# Mutations in a minibinder against a Methanomethylovorans RNA-binding protein

The target is a Methanomethylovorans RNA-binding protein involved in rRNA processing, or possibly one domain of it.

Target sequence: MRDMKRLGTVLHAFGNGTLIIQGDDKAPKGEKPHVNSSVMDKTVKRIGKVTNYFGPVANPYYTVKLDRKVNTLEARHYLNERLYVQ

Starting binder sequence: MTLDEIFEAAVDTNNKILAGNYDRETVIRLRDLLKMFAERVEKEEREGPEEGDYYFEADHLFGIIDQIKEDVSKALAGDKELLDIFLQ

In silico complex, binder last:
Amino acid sequence: MRDMKRLGTVLHAFGNGTLIIQGDDKAPKGEKPHVNSSVMDKTVKRIGKVTNYFGPVANPYYTVKLDRKVNTLEARHYLNERLYVQ
Amino acid sequence: MTLDEIFEAAVDTNNKILAGNYDRETVIRLRDLLKMFAERVEKEEREGPEEGDYYFEADHLFGIIDQIKEDVSKALAGDKELLDIFLQ
């Protein structure tokens, strides 16, 4: 993997291990932008996967399902942090 | 308020409650925002969005509402009065 692309900033963390991401770049062209991409933090640690999107087509919100190893306290520490894909 | 403004207001208010930074008015506000959000999702599913290009699946957004309710109800479990207000 040569480069990570910005996904957006964590807006919210649910207790069930789902994050809401506010996209901060224009969504890539095509259907279901970023869906199924691996999600990494700034240290290049894989933490989950993009599962869905919604909102403005040009700049959507994304949902991320965190890997089971990421606990609730760790998930909340990602609030306001930028996350990356691929 | 647009659909995404309602959503973001609900998330901001939810975050205050989960952080312990809330009072009675905060809880009432979230309850009302979630009702407003659900009503707007139903309206836009039925009629389409009024402006702009929006994408959503209604069941996905209803699931998000339910998860907010679950998380907040757990946060308020030690305050029966506020929990009762929230669930109204």

All structures and binding outcomes here are computed, not measured.

1. Consider L61K, which is predicted to worsen binding greatly compared with the starting design. Leu61, in the binder's helix 3, rests against the target's Phe54, whereas the lysine mutant cannot be placed on the target with confidence. A likely reason is the cost of putting a charge where a hydrophobic side chain covers an aromatic ring. The starting design remains the running best.

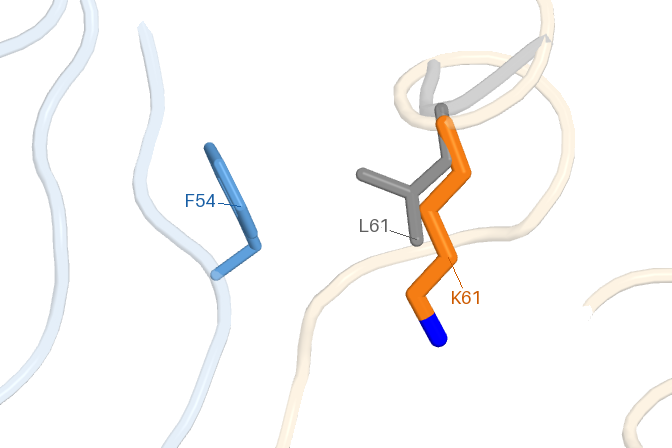
L61K overlaid on the earlier design's pose near target Phe54, with the old side chain gray, the new one orange and target residues blue. Each close-up shows one of several predicted models, with close polar atoms joined by dashes; the text counts only contacts that most of the models share.

2. Predicted binding after E8H is better than that of the running best. In helix 1, Glu8 lies against the target's Tyr61 and hydrogen-bonds to it. His8 does both and also reaches target Leu11, so a polar ring may suit this partly hydrophobic patch better than a carboxylate. Elsewhere, binder Asp4 gains a hydrogen bond to target Tyr61, while binder Phe7 and Ile64 lose contact with target Ile20 and Phe14, respectively. E8H is carried forward.

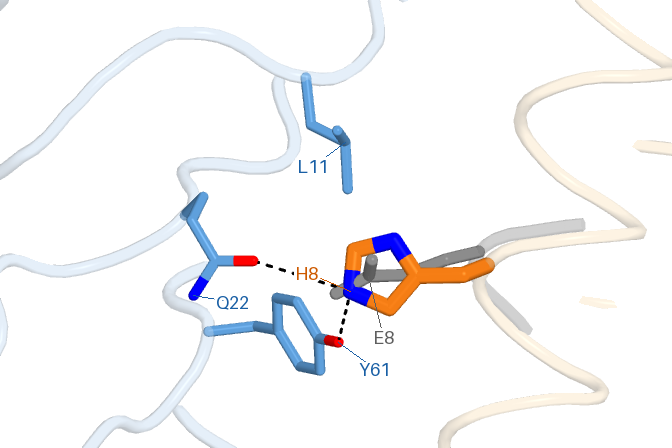
E8H with target residues Leu11, Gln22 and Tyr61.

3. V11L makes no appreciable difference to modelled complex formation. Valine and leucine at this helix 1 position both sit against the target's Leu11 and His12, so the extra carbon fits but finds no new partner. The running best keeps valine.

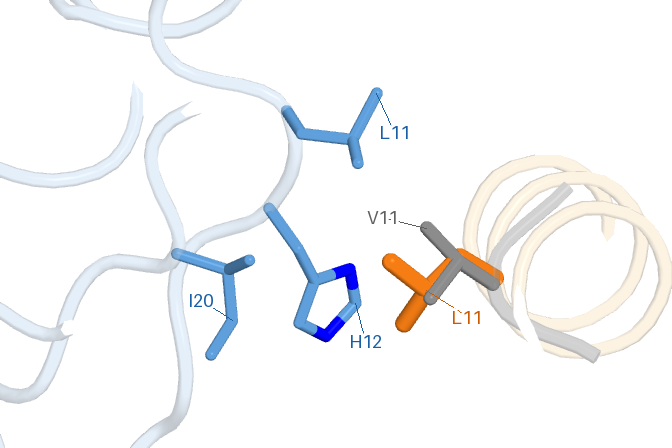
V11L in the binder beside the target's Leu11, His12 and Ile20.

4. Mutant N14H has lower predicted affinity than the running best. Asn14, in helix 1, touches the target's His12 and forms a hydrogen bond with it. Histidine preserves both interactions and extends to target Phe14, while binder Phe7 regains target Ile20. These contacts do not explain the loss, though the ring may be too bulky for the site. The mutation is dropped.

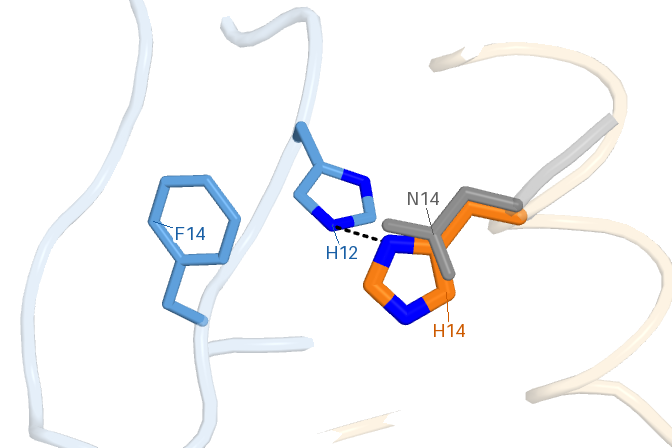
N14H next to target His12 and Phe14.

5. Consider H60W, which is expected to weaken binding. The binder's His60, in helix 3, lies against target Asn52 and Phe54. Tryptophan keeps both and adds target Thr63, so no lost contact accounts for the result. The larger ring may simply be harder to accommodate, and His60 stays.

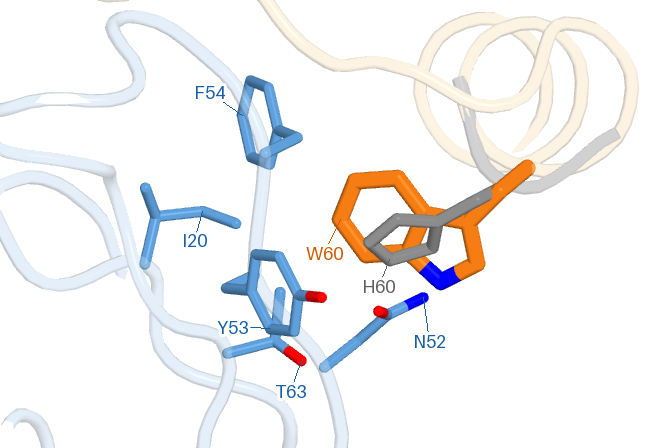
H60W among target residues including Asn52, Phe54 and Thr63.

6. Computed binding after D4E is worse than that of the running best. Either acid at this helix 1 position contacts the target's Pro56 and Tyr61 and hydrogen-bonds to the latter. Binder Tyr55 even gains contacts with target Lys32, Phe54 and Val57. The cause is not evident, although a longer, more flexible side chain may pay more to hold the same hydrogen bond. Asp4 is retained.

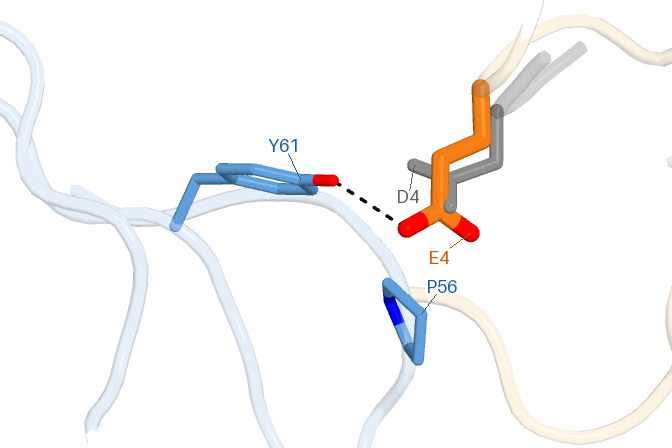
D4E with target Pro56 and Tyr61.

7. Y54N together with I64V brings a large predicted loss in complex formation. The binder's loop residue Tyr54 lies over target Gly55 and Pro56, but asparagine only grazes that stretch. In helix 3, Ile64 contacts target Phe54, whereas valine merely brushes target Phe14. Binder Phe7, Tyr55 and Phe56 pick up contacts without making up the difference. Both mutations remove nonpolar surface, so either or both may be responsible, and neither is kept.

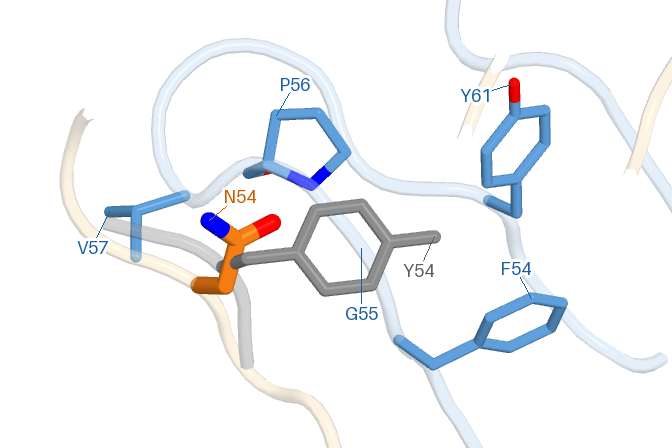
Y54N beside target residues including Gly55, Pro56 and Val57.

8. Mutant I64Y is similar to the running best in predicted affinity. Where the binder's Ile64 meets only target Phe54, tyrosine also reaches target Phe14 and Thr63, and binder Phe7 regains target Ile20. However, binder His60, one helical turn away, loses target Asn52 and Phe54. The gains and losses plausibly cancel, and Ile64 stays.

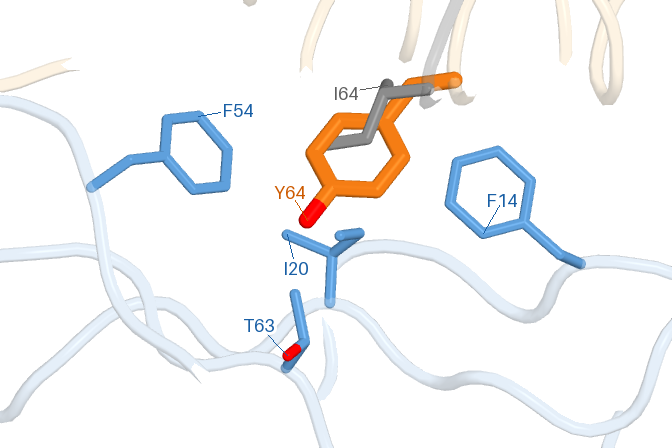
I64Y with target Phe14, Ile20, Phe54 and Thr63.

9. Consider Y54S, which worsens modelled binding. Serine in the binder's loop forms a hydrogen bond to the backbone of target Gly55, but gives up the tyrosine's packing against target Gly55 and Pro56. Added contacts from binder Phe7 and Tyr55 do not compensate. Aromatic rings pack well against proline, and losing that pairing would fit both this mutant and the one containing Y54N. Tyr54 is retained.

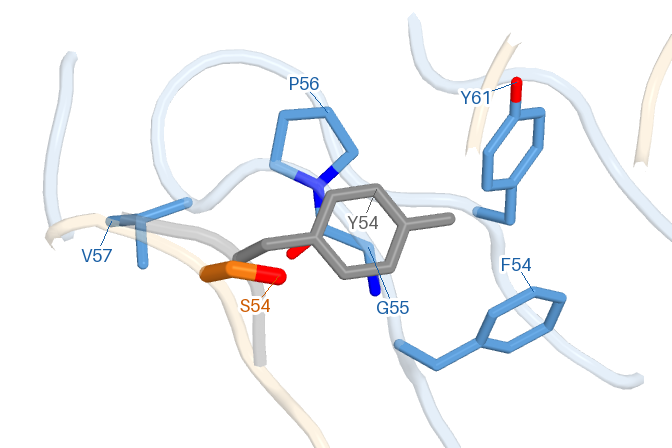
Y54S near target residues including Gly55 and Pro56.

10. Predicted binding after G52A and E57S is on par with that of the running best. Both sites lie in the binder's loop. Neither glycine nor alanine at position 52 holds a lasting contact with the target, and serine at 57 loses only the glutamate's faint touch on target Asn52. Binder Tyr55 adds contacts with target Phe54, Val57 and Pro60, to no clear benefit. The pair is not carried forward.

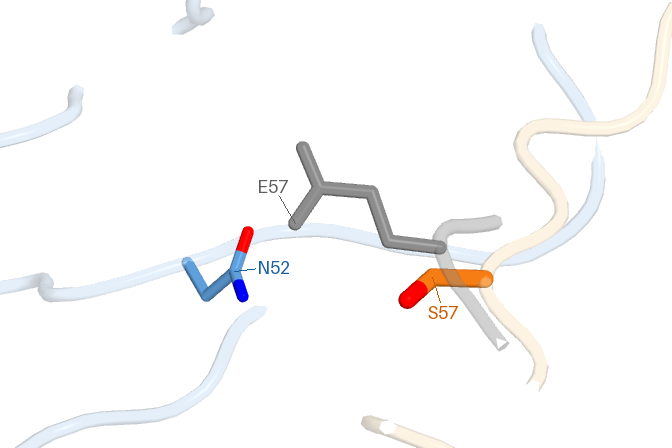
E57S and the target's Asn52.

11. D71R causes a large loss in computed complex formation. Asp71, in helix 3, hydrogen-bonds to the backbone of target Gly15. Arginine loses that bond and brings its positive charge close to the target's Arg76. The binder shifts, so that its Val11 and Asn14 no longer pack against target His12, nor its Gln67 against target Asn16. The missing bond and the repulsion probably both contribute, and Asp71 stays.

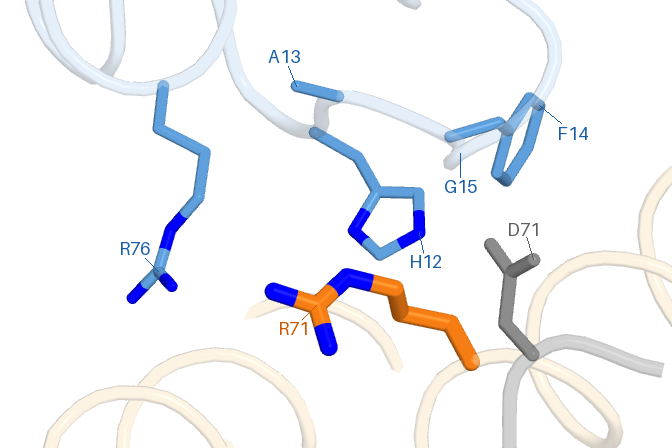
D71R with target residues including His12, Gly15 and Arg76.

12. The mutant carrying V11L and L61W has higher predicted affinity than the running best. Leucine in helix 1 keeps the valine's contacts with target Leu11 and His12, and tryptophan in helix 3 takes over the contact with target Phe54. Binder Phe7 gains target Ile20 and binder Tyr55 gains target Phe54 and Val57, while binder His60 loses target Asn52. Because V11L alone is neutral on the same background, the gain points to Trp61, by itself or in concert with the leucine. Its broad ring may cover the target's phenylalanine well, as charged lysine would not. Both mutations are carried forward.

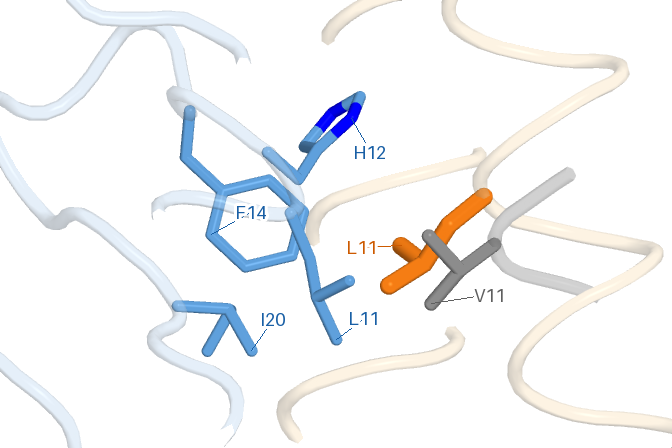
V11L in the binder with the target's Leu11, His12, Phe14 and Ile20.

13. Consider D71F, which is predicted to weaken binding severely. Phenylalanine spreads over the target's Phe14, Gly15 and Asn16, but its side chain cannot replace the aspartate's hydrogen bond to the Gly15 backbone. Binder Gln67 again loses its packing against target Asn16. Since this mutation introduces no positive charge, it suggests that the aspartate itself matters. The running best is unchanged.

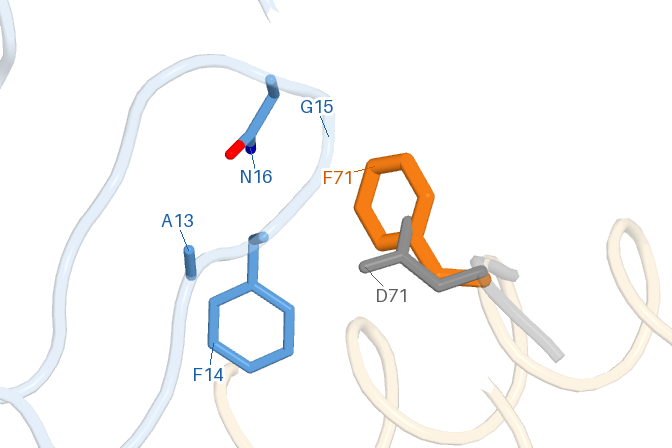
D71F alongside target Ala13, Phe14, Gly15 and Asn16.

14. Modelled binding after Y55L and D71L is far worse than that of the running best. In the binder's loop, Leu55 preserves the backbone hydrogen bond to target Gly55 and the contacts with target Tyr53, Phe54 and Val57, losing only Pro60. Leu71 trades the bond to target Gly15 for contact with target Phe14. Binder Gln67 lets go of target Asn16, and binder Asn14 stops packing against target His12. The other position 71 mutants make D71L the likelier cause, but the two effects are not separated. Neither mutation is kept.

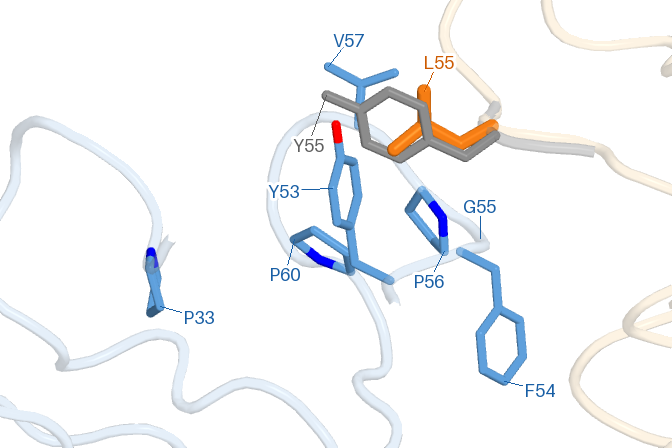
Y55L among target residues including Tyr53, Phe54, Gly55, Val57 and Pro60.

15. H8K combined with H60P gives a predicted loss in complex formation. Lys8 hydrogen-bonds to target Gln22 and still touches target Tyr61, but lacks the histidine's bond to that tyrosine and its contact with target Leu11. Proline gives up the histidine's contact with target Phe54, only skims target Asn52, and may disturb helix 3. Binder Trp61 gains target Tyr61 as binder Phe7 loses target Ile20. Either mutation could be costly, and both are dropped.

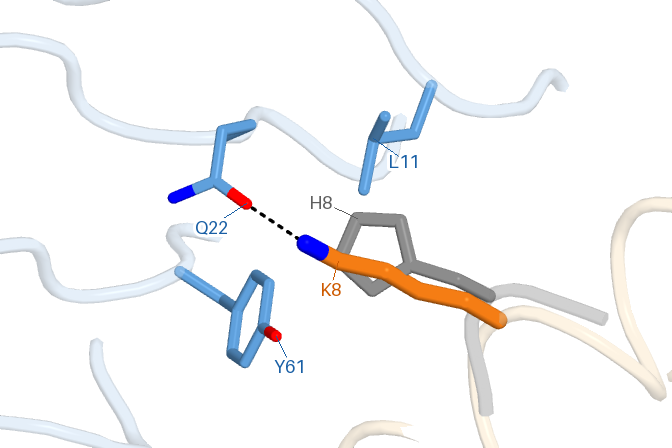
H8K with target Leu11, Gln22 and Tyr61.

16. Mutant N14A has higher computed affinity than the running best. Alanine gives up the asparagine's hydrogen bond to target His12 and hardly contacts that residue. A turn further along helix 1, however, binder Leu18 gains a backbone hydrogen bond to target Arg76. A small side chain may let the helix settle more comfortably, which would also fit the loss with the larger histidine. N14A is carried forward.

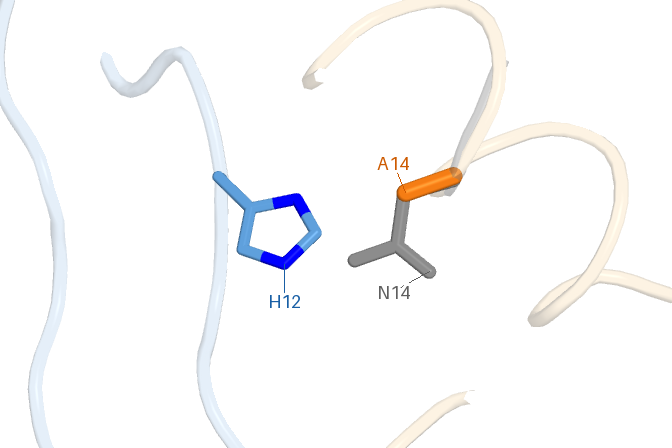
N14A beside target His12.

17. Consider D53E, which is expected to leave binding about the same. Either acid at this position in the binder's loop rests against target Val57 and pairs with it through a backbone-to-backbone hydrogen bond. That bond uses no side-chain atoms, which may explain the tolerance. Asp53 stays.

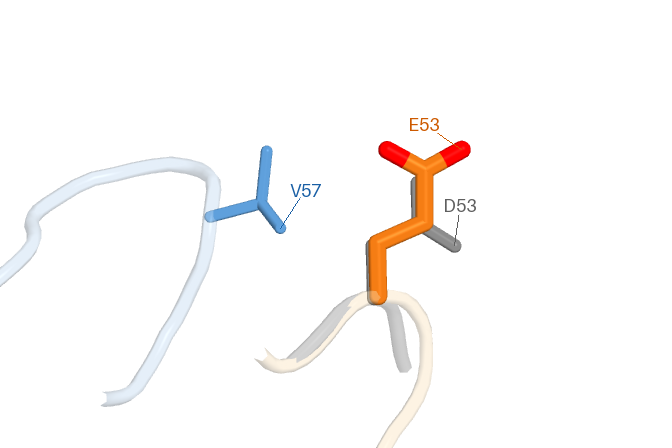
D53E beside target Val57.

The best design overall carries E8H, V11L, N14A and L61W, and is predicted to bind far better than the starting design, with a confidently modelled interface.

Final binder sequence: MTLDEIFHAALDTANKILAGNYDRETVIRLRDLLKMFAERVEKEEREGPEEGDYYFEADHWFGIIDQIKEDVSKALAGDKELLDIFLQ

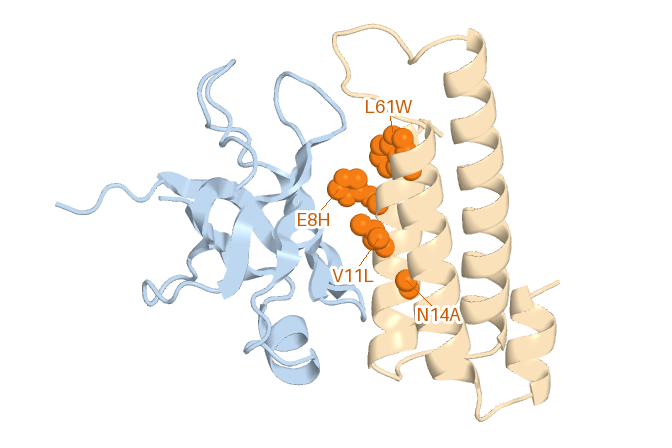
The whole final complex, with the target pale blue, the binder pale orange and the side chains that differ from the start as orange spheres.

The predictions favor a binder that covers the target's aromatic residues and places hydrogen bonds around them. Binder Phe7, Tyr55, His60, Trp61 and Ile64 gather around target Phe54, with a large hydrophobic side chain preferred at binder position 61. In helix 1, the short acid Asp4 and the polar ring of His8 bond to target Tyr61, and His8 also bonds to target Gln22. Near target His12, the models accept valine or leucine at binder position 11 and prefer a small alanine at 14, with binder Asn15 supplying the hydrogen bond.

In the binder's loop, Asp53 and Tyr55 pair their backbones with target Val57 and Gly55, and an aromatic ring at position 54 is favored over target Pro56. In helix 3, Gln67 and Ile68 cover target Phe14, Gln67 bonds to target Asn16, and Asp71 bonds to the backbone of target Gly15. Every mutant that replaces this aspartate is predicted to bind far worse.

The predictions also argue against lysine at binder position 61, small polar residues at 54, and the larger replacements tried at 4, 14 and 60. Extra contacts alone are a poor guide, since several mutants gain them and still lose predicted affinity.